The target, a DUF4198 domain-containing protein from Escherichia coli: MAYCEFVTKYAKSFIPGEQQMPAQLYQSPTGHELEIIPLSDISRFSEDVKLKVLYKTSPLAGAIMELDSVSYLKSSRHTHAVEHKHPVHKAELTFVTNEDGIVTVPSLHIGQWLAKVQNKKSFQDKSLCDETVDVATLSFSRN

The starting design, a 65-residue minibinder: LKPGETIEILSNELKIVKEDIGGDKYYLLIYKLKYKFTSKEPRYSDDDNISIMRFFKEIEKEFKN

Modelled complex:
């Protein structure tokens, strides 16, 4: 019996200019059903990173947010192939959203980062498929 | 992909939002990918995080020339 998964990945990437990124650009929802919204200028290393998770336009409390730097991802994987039977990926940093759907990450170091949250649901009728997975990511540079 | 794995792309949408402020150009890349994955054994489907970041970096090169 084959394992089946419907996956929707919602990805955003902020490509900054030489100056501070405009708040309207990074704080506006895009309409994705699962989405990570920066509440602060995430490109400035001197500020805490505040991220909000929206699910179908509402804050998602209790969501597990993983943050990985590009260097951590490269050092923990030597190839692009992944062993299916090996342990689940261990994130560099892990946080849980509060009742307002917010995570505050203090002292995030300079580098390129990937924030990720997922929402996984089982199908009731396994003859159709096993799972539906929504994954939201946010790629950003922190200077 | 490994033997016994399949991916069927169901939709693939890329949107690029550009903003010019004071001579600086800012880009927001918005991407949605929906697919059906099957395999002979269960696995975690976010294994390609690096691939998504690579895809965004290739797009970034085209707009920062």

The site ran along the target's N-terminal strand, from Y3 to I15, which paired with the binder's second strand through backbone hydrogen bonds. Binder residues 21, 24 and 26 met the target loop that follows this strand, while the binder's helix lay across the sheet and reached target V70, L73 and L114. All structures and outcomes described here were predicted computationally, not measured. Each trial mutated the best binder so far, called the template, and was compared with it.

Trial 1, L29→A, left predicted binding about the same. Alanine kept the backbone hydrogen bond to target S13 but gave up leucine's side-chain contacts with target S13 and I15, which therefore seemed dispensable.

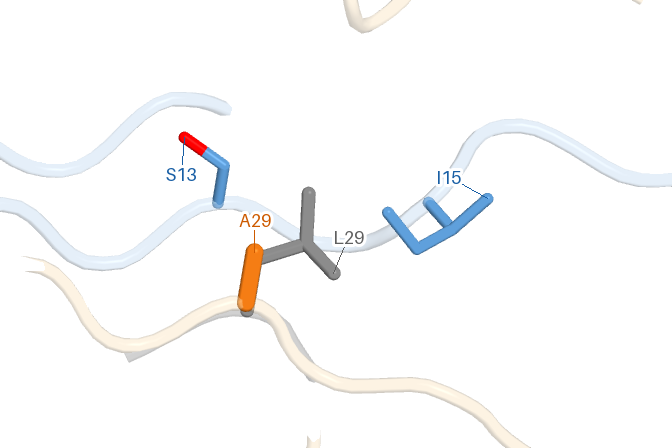
L29→A beside target S13 and I15, with the old side chain gray, the new one orange and target residues blue. Throughout, dashed lines are the polar contacts of just the one model drawn; the discussion ignores those that don't recur across predictions.

Trial 2 made F37→Y and ranked level with the template. Tyrosine preserved the strand pairing with target E5 and added contacts with target Y3 and E5, to no evident benefit.

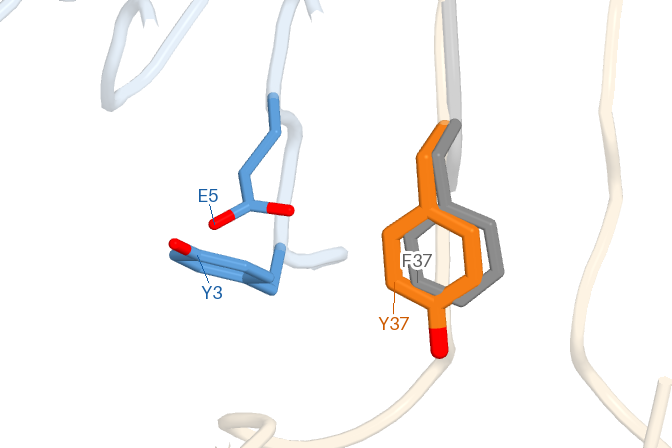
F37→Y with target Y3 and E5.

In trial 3, R54→S was computed to be neutral. Neither side chain at this helix position had a lasting contact with the target. Binder K64 let go of target I15 and P16 without apparent cost.

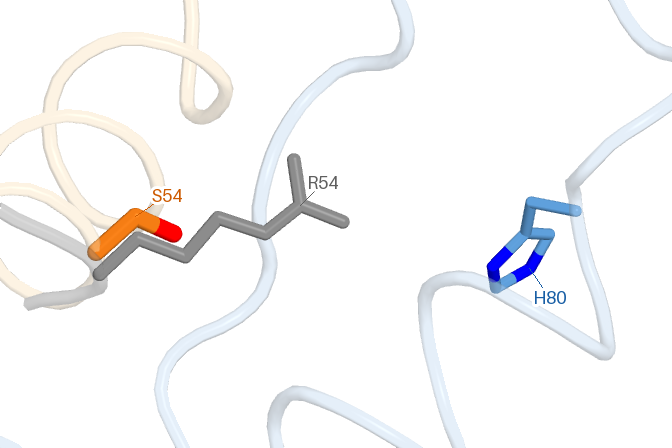
R54→S, shown with target H80.

K57→R, in trial 4, was expected neither to help nor to hurt. Both long, positively charged side chains reached from the helix to hydrogen-bond with target Q112.

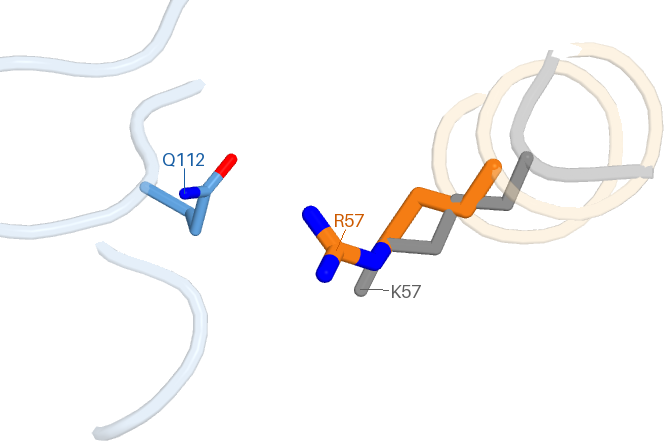
K57→R and target Q112.

Trial 5 placed I21→W in the first strand, and the ranking hardly moved. The larger ring stayed against target P22 and also reached target Q24, but covering more surface brought no advantage. The starting design remained the template.

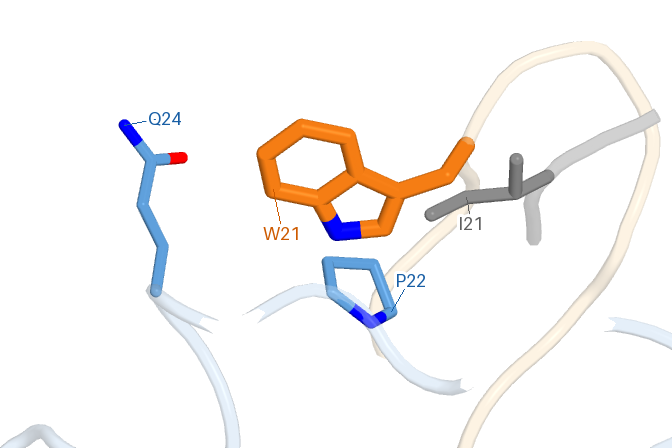
I21→W with target P22 and Q24.

Trial 6 combined Y26→F and S39→G, and predicted binding was far stronger. Y26 had rested against target Q19, M21, P22 and L25. Phenylalanine left target L25, kept the others and added target P16, G17 and Q20, while nearby binder D24 gained a hydrogen bond to the backbone of target E18. At the strand's other end, G39 paired with target Y3 as serine had. Losing the hydroxyl may have let the ring settle further into the target loop, although the trial did not separate the two mutations. Both were carried forward.

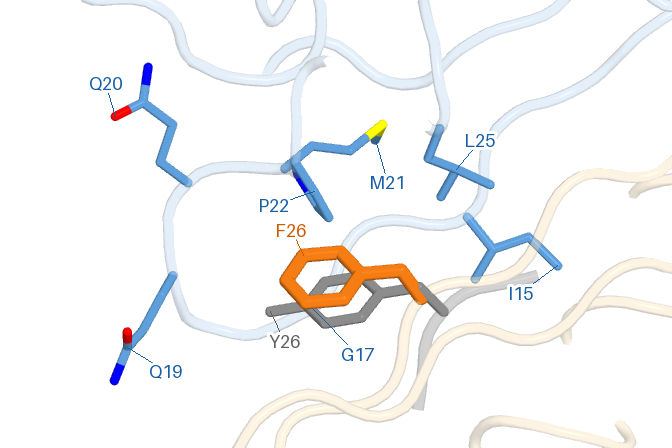
Y26→F among target I15, G17, Q19 to P22 and L25.

With D48→I in trial 7, the modelled interface improved. This helix position lost its salt bridge to target K9 but stayed in contact with it, and binder L33 and Y35 also closed against that lysine. Much of a lysine side chain is hydrocarbon, so nonpolar neighbors may have suited it better than the charge pair did. I48 joined the template.

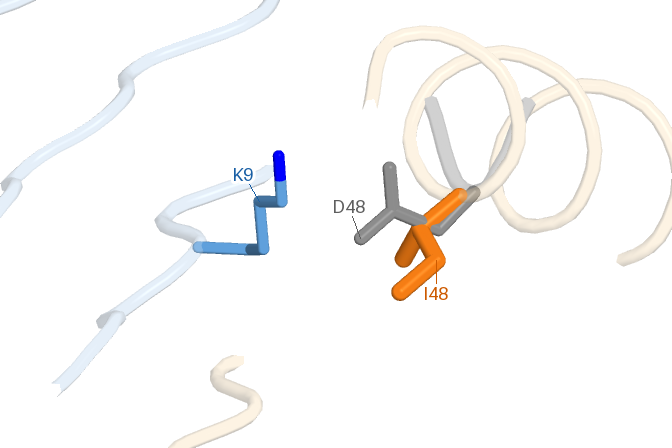
D48→I next to target K9.

Trial 8, L10→F, made no appreciable difference to predicted binding. Either side chain lay against target F6 from the first strand, and an aromatic partner apparently offered nothing beyond leucine.

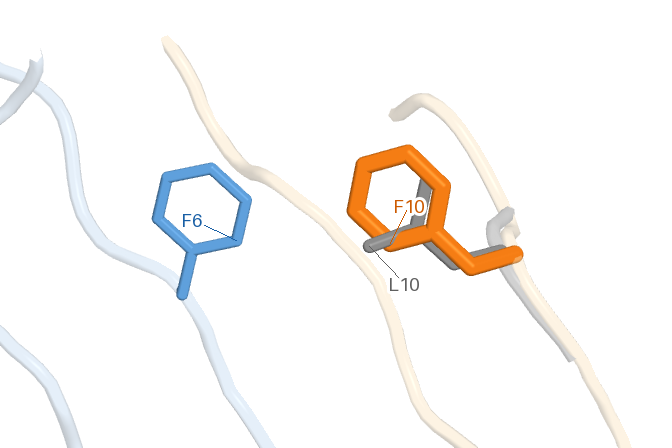
L10→F with target F6.

Trial 9 paired F56→H with E60→V and was computed to be strongly unfavorable. F56 had covered target A11, K12 and S13 from the helix, whereas histidine touched target S13 and I15. Valine kept glutamate's contact with target I15. A smaller, more polar ring may have covered the strand poorly, but valine also removed a charge and is a weak helix former, so either could have contributed. Neither was kept.

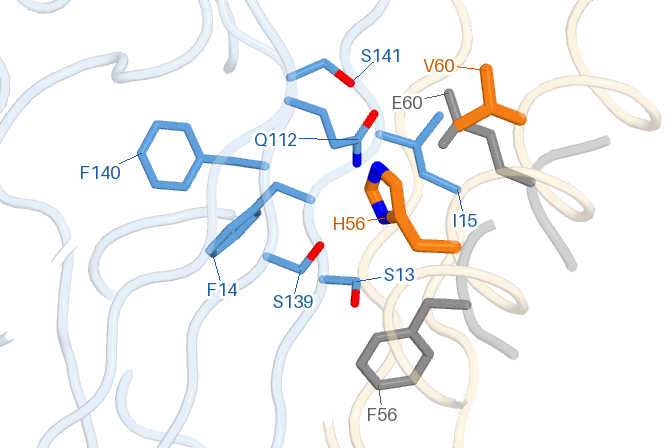
F56→H and E60→V with target S13 to I15, Q112 and S139 to S141.

In trial 10, G39→I ranked about the same as the template, which kept its glycine. Isoleucine retained the backbone hydrogen bond to target Y3 and added side-chain contact with it. That such different residues fared alike suggested the position had no special need for glycine.

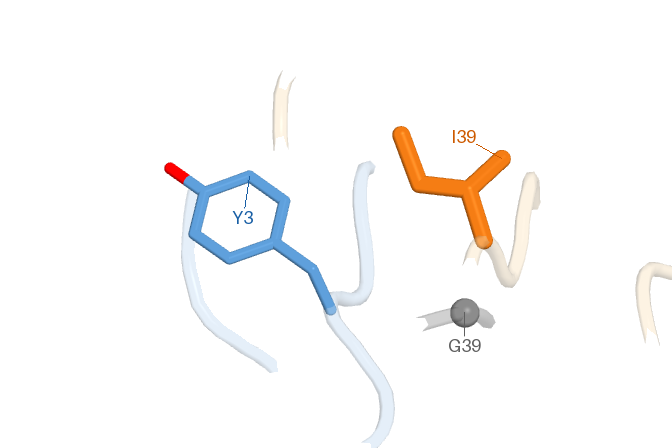
G39→I beside target Y3.

Trial 11 introduced F26→I and L33→V, and predicted binding was weaker. I26 touched target P16, M21 and L25, losing the ring's contacts with target G17, Q19, Q20 and P22. V33 kept both the backbone pairing and the side-chain contact with target K9. Poorer filling of the loop was the likelier cause, though it was not isolated, and the pair was dropped.

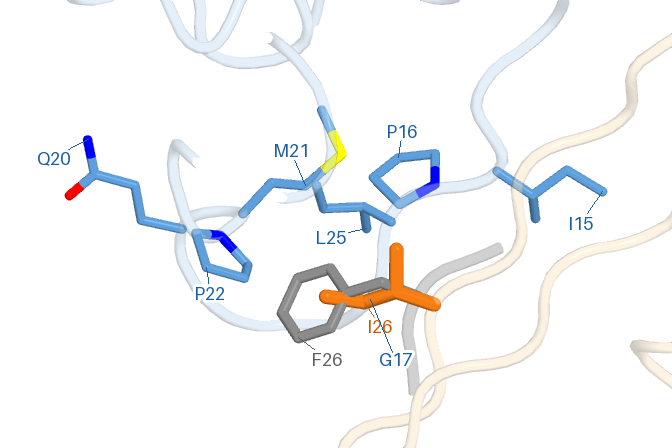
F26→I with target I15 to G17, Q20 to P22 and L25.

D24→R, in trial 12, was expected to hurt. Aspartate had nestled against target G17, E18 and Q19, hydrogen-bonding to the backbone of the latter two. Arginine held only target Q19, and binder F26 lost target P16 and G17. The short acidic side chain, which stayed in the template, probably helped to hold the loop around the ring.

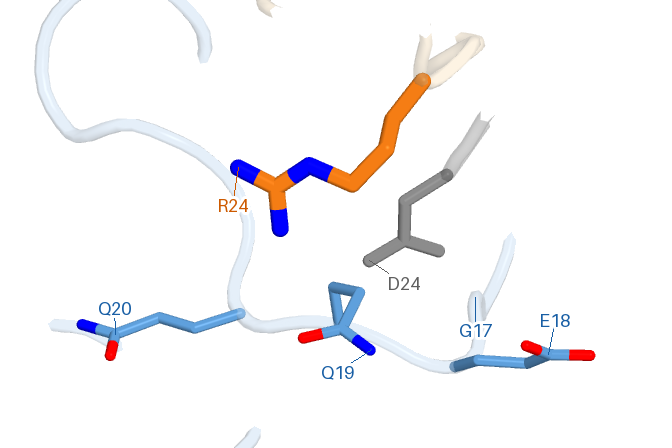
D24→R with target G17, E18, Q19 and Q20.

Trial 13, I50→V, was computed to be neutral. Isoleucine had leaned on L73 in a target helix, while the shorter valine only grazed target L73 and R77. Close packing there seemed to matter little.

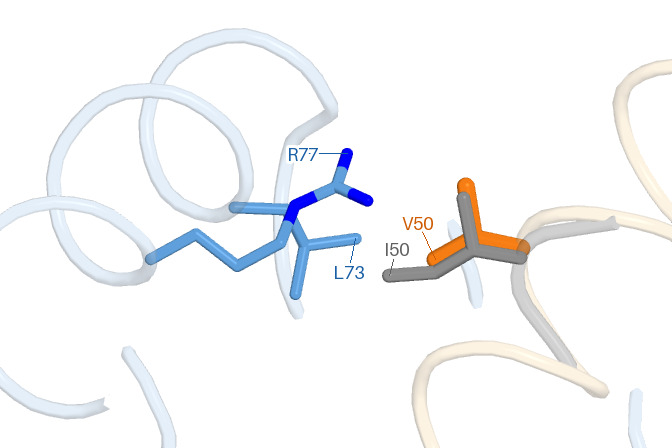
I50→V near target L73 and R77.

Trial 14 made F26→Y together with N49→F, and the modelled interface deteriorated sharply. Tyrosine hydrogen-bonded to the backbone of target Q20 but lost target P16 and G17, and binder D24 lost its bond to target E18. In the helix, F49 gave up asparagine's hydrogen bond to target K9 and lay against target L114, K116, V135 and T137. The looser hold on the loop, the bulk at position 49 or both could have been responsible. The template was unchanged.

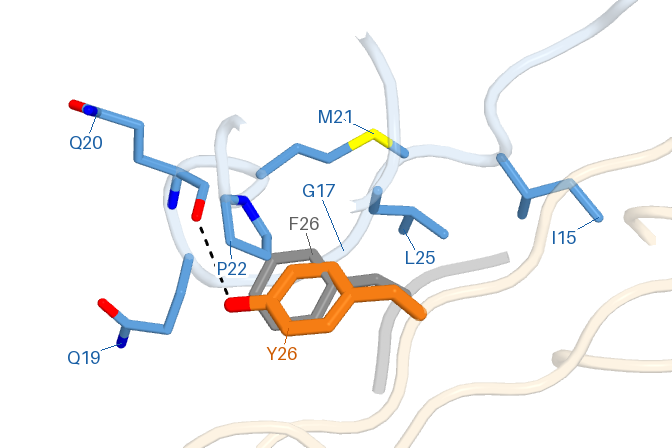
F26→Y among target I15, G17, Q19 to P22 and L25.

After M53→L in trial 15, predicted binding stayed about level. Leucine met target V70, L114 and S139 just as methionine had, so this largely nonpolar patch appeared to accept either.

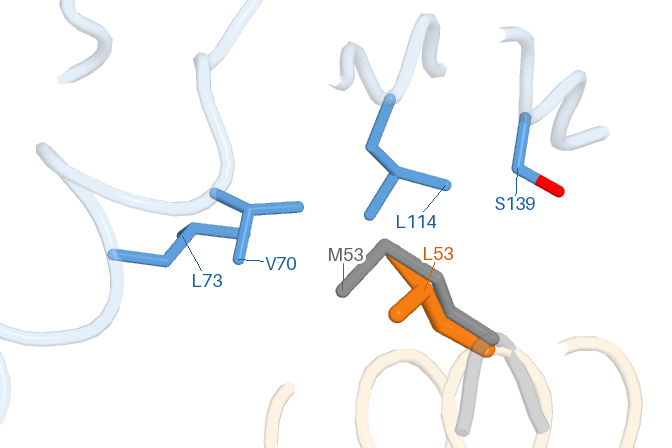
M53→L with target V70, L73, L114 and S139.

Trial 16, N49→R, ranked far worse and was set aside. Asparagine had hydrogen-bonded to target K9 and touched target T137. Arginine instead formed salt bridges with target E66 and D68, but it also came close to the positive charge of target K116, and binder D46 lost its salt bridge to that lysine. The new charge pairs apparently could not repay the repulsion and the lost polar contacts.

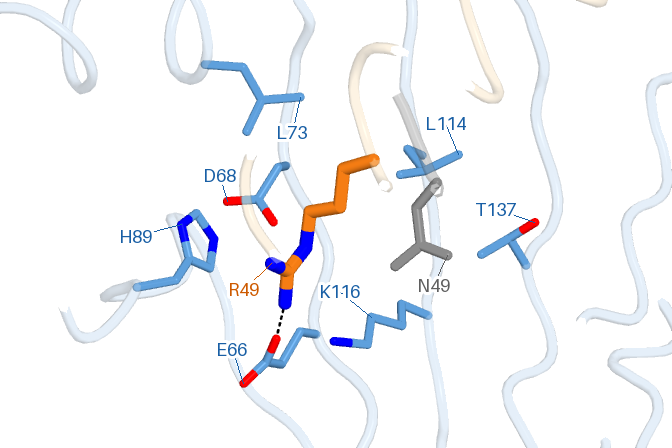
N49→R with target E66, D68, L73, H89, L114, K116 and T137.

In trial 17, L28→P was computed to be highly unfavorable. Leucine had sat within the pairing strand, against target K12, F14 and L25. The variant could not be placed reliably on the target, so its contacts were unknown. Proline lacks an amide hydrogen and restricts the backbone, and it probably distorted the strand. L28 was retained.

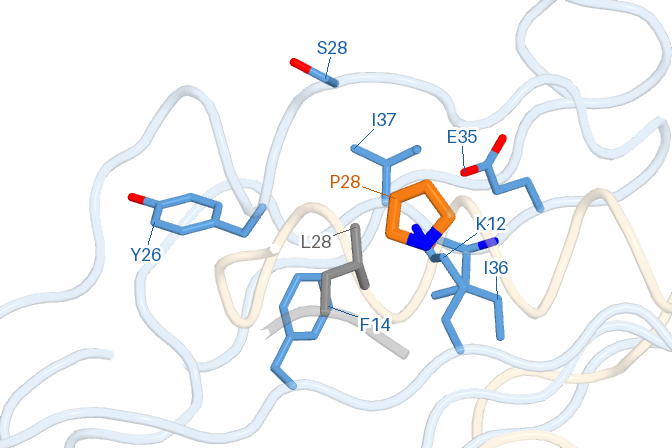
L28→P laid onto the template's pose, with target residues including K12 and F14.

Trial 18 made F63→L near the end of the helix, and predicted binding was stronger. Phenylalanine had pressed against target I15, which leucine only brushed, and no new contact appeared elsewhere. The contacts did not explain the gain. L63 entered the template.

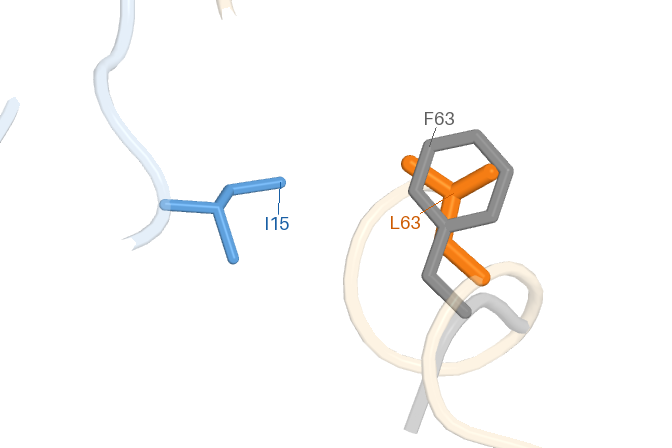
F63→L beside target I15.

Trial 19, R43→G, left the ranking essentially unchanged and was not adopted. In this binder loop, arginine had made only glancing contact with target H86, and glycine formed a backbone hydrogen bond to it without a clear benefit.

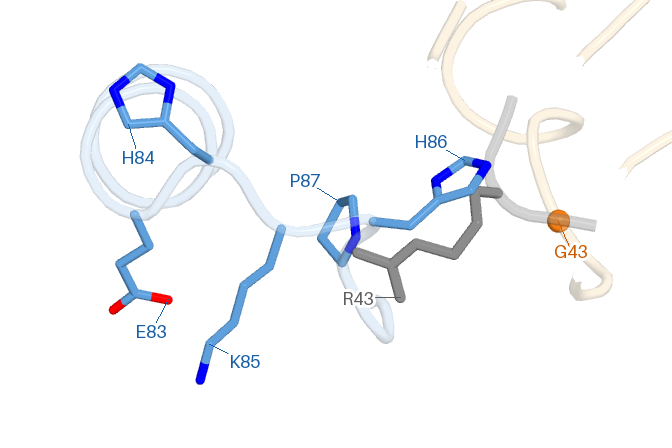
R43→G with target E83 to P87.

The best design came from trial 18. It carried Y26→F, S39→G, D48→I and F63→L, ranked far better than the start and had a confidently predicted interface.

Its sequence: LKPGETIEILSNELKIVKEDIGGDKFYLLIYKLKYKFTGKEPRYSDDINISIMRFFKEIEKELKN

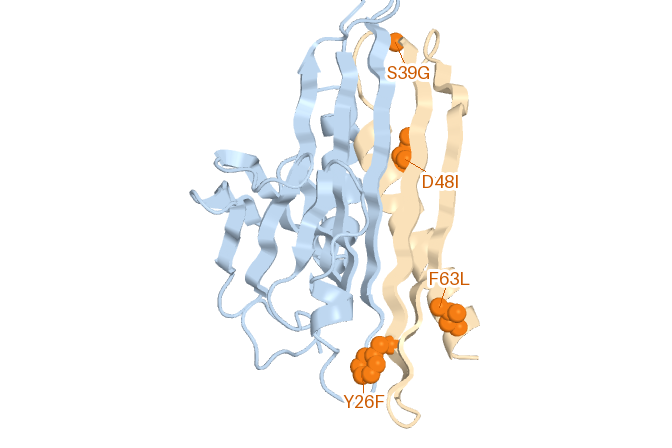
The whole final complex, with the target pale blue, the binder pale orange and side chains that differ from the start as orange spheres.

The predictions favored a binder with an unbroken strand, spanning positions 27 to 39, paired along target Y3 to I15. At the target loop from P16 to P22, they favored a short hydrogen-bond acceptor at binder position 24 and, on the evidence of paired mutations only, phenylalanine over tyrosine or isoleucine at 26. Around target K9 they preferred nonpolar I48 beside small, polar N49, leaving binder D46 free to pair with target K116. Further along the helix, the better designs had methionine or leucine at 53, phenylalanine at 56 over the target strand, and leucine at 63. Extra bulk at binder positions 10, 21, 37 and 39 brought no predicted gain. The changes to avoid, by these predictions, were proline at 28, arginine at 24 or 49, and the combinations F56→H with E60→V, F26→I with L33→V, and F26→Y with N49→F.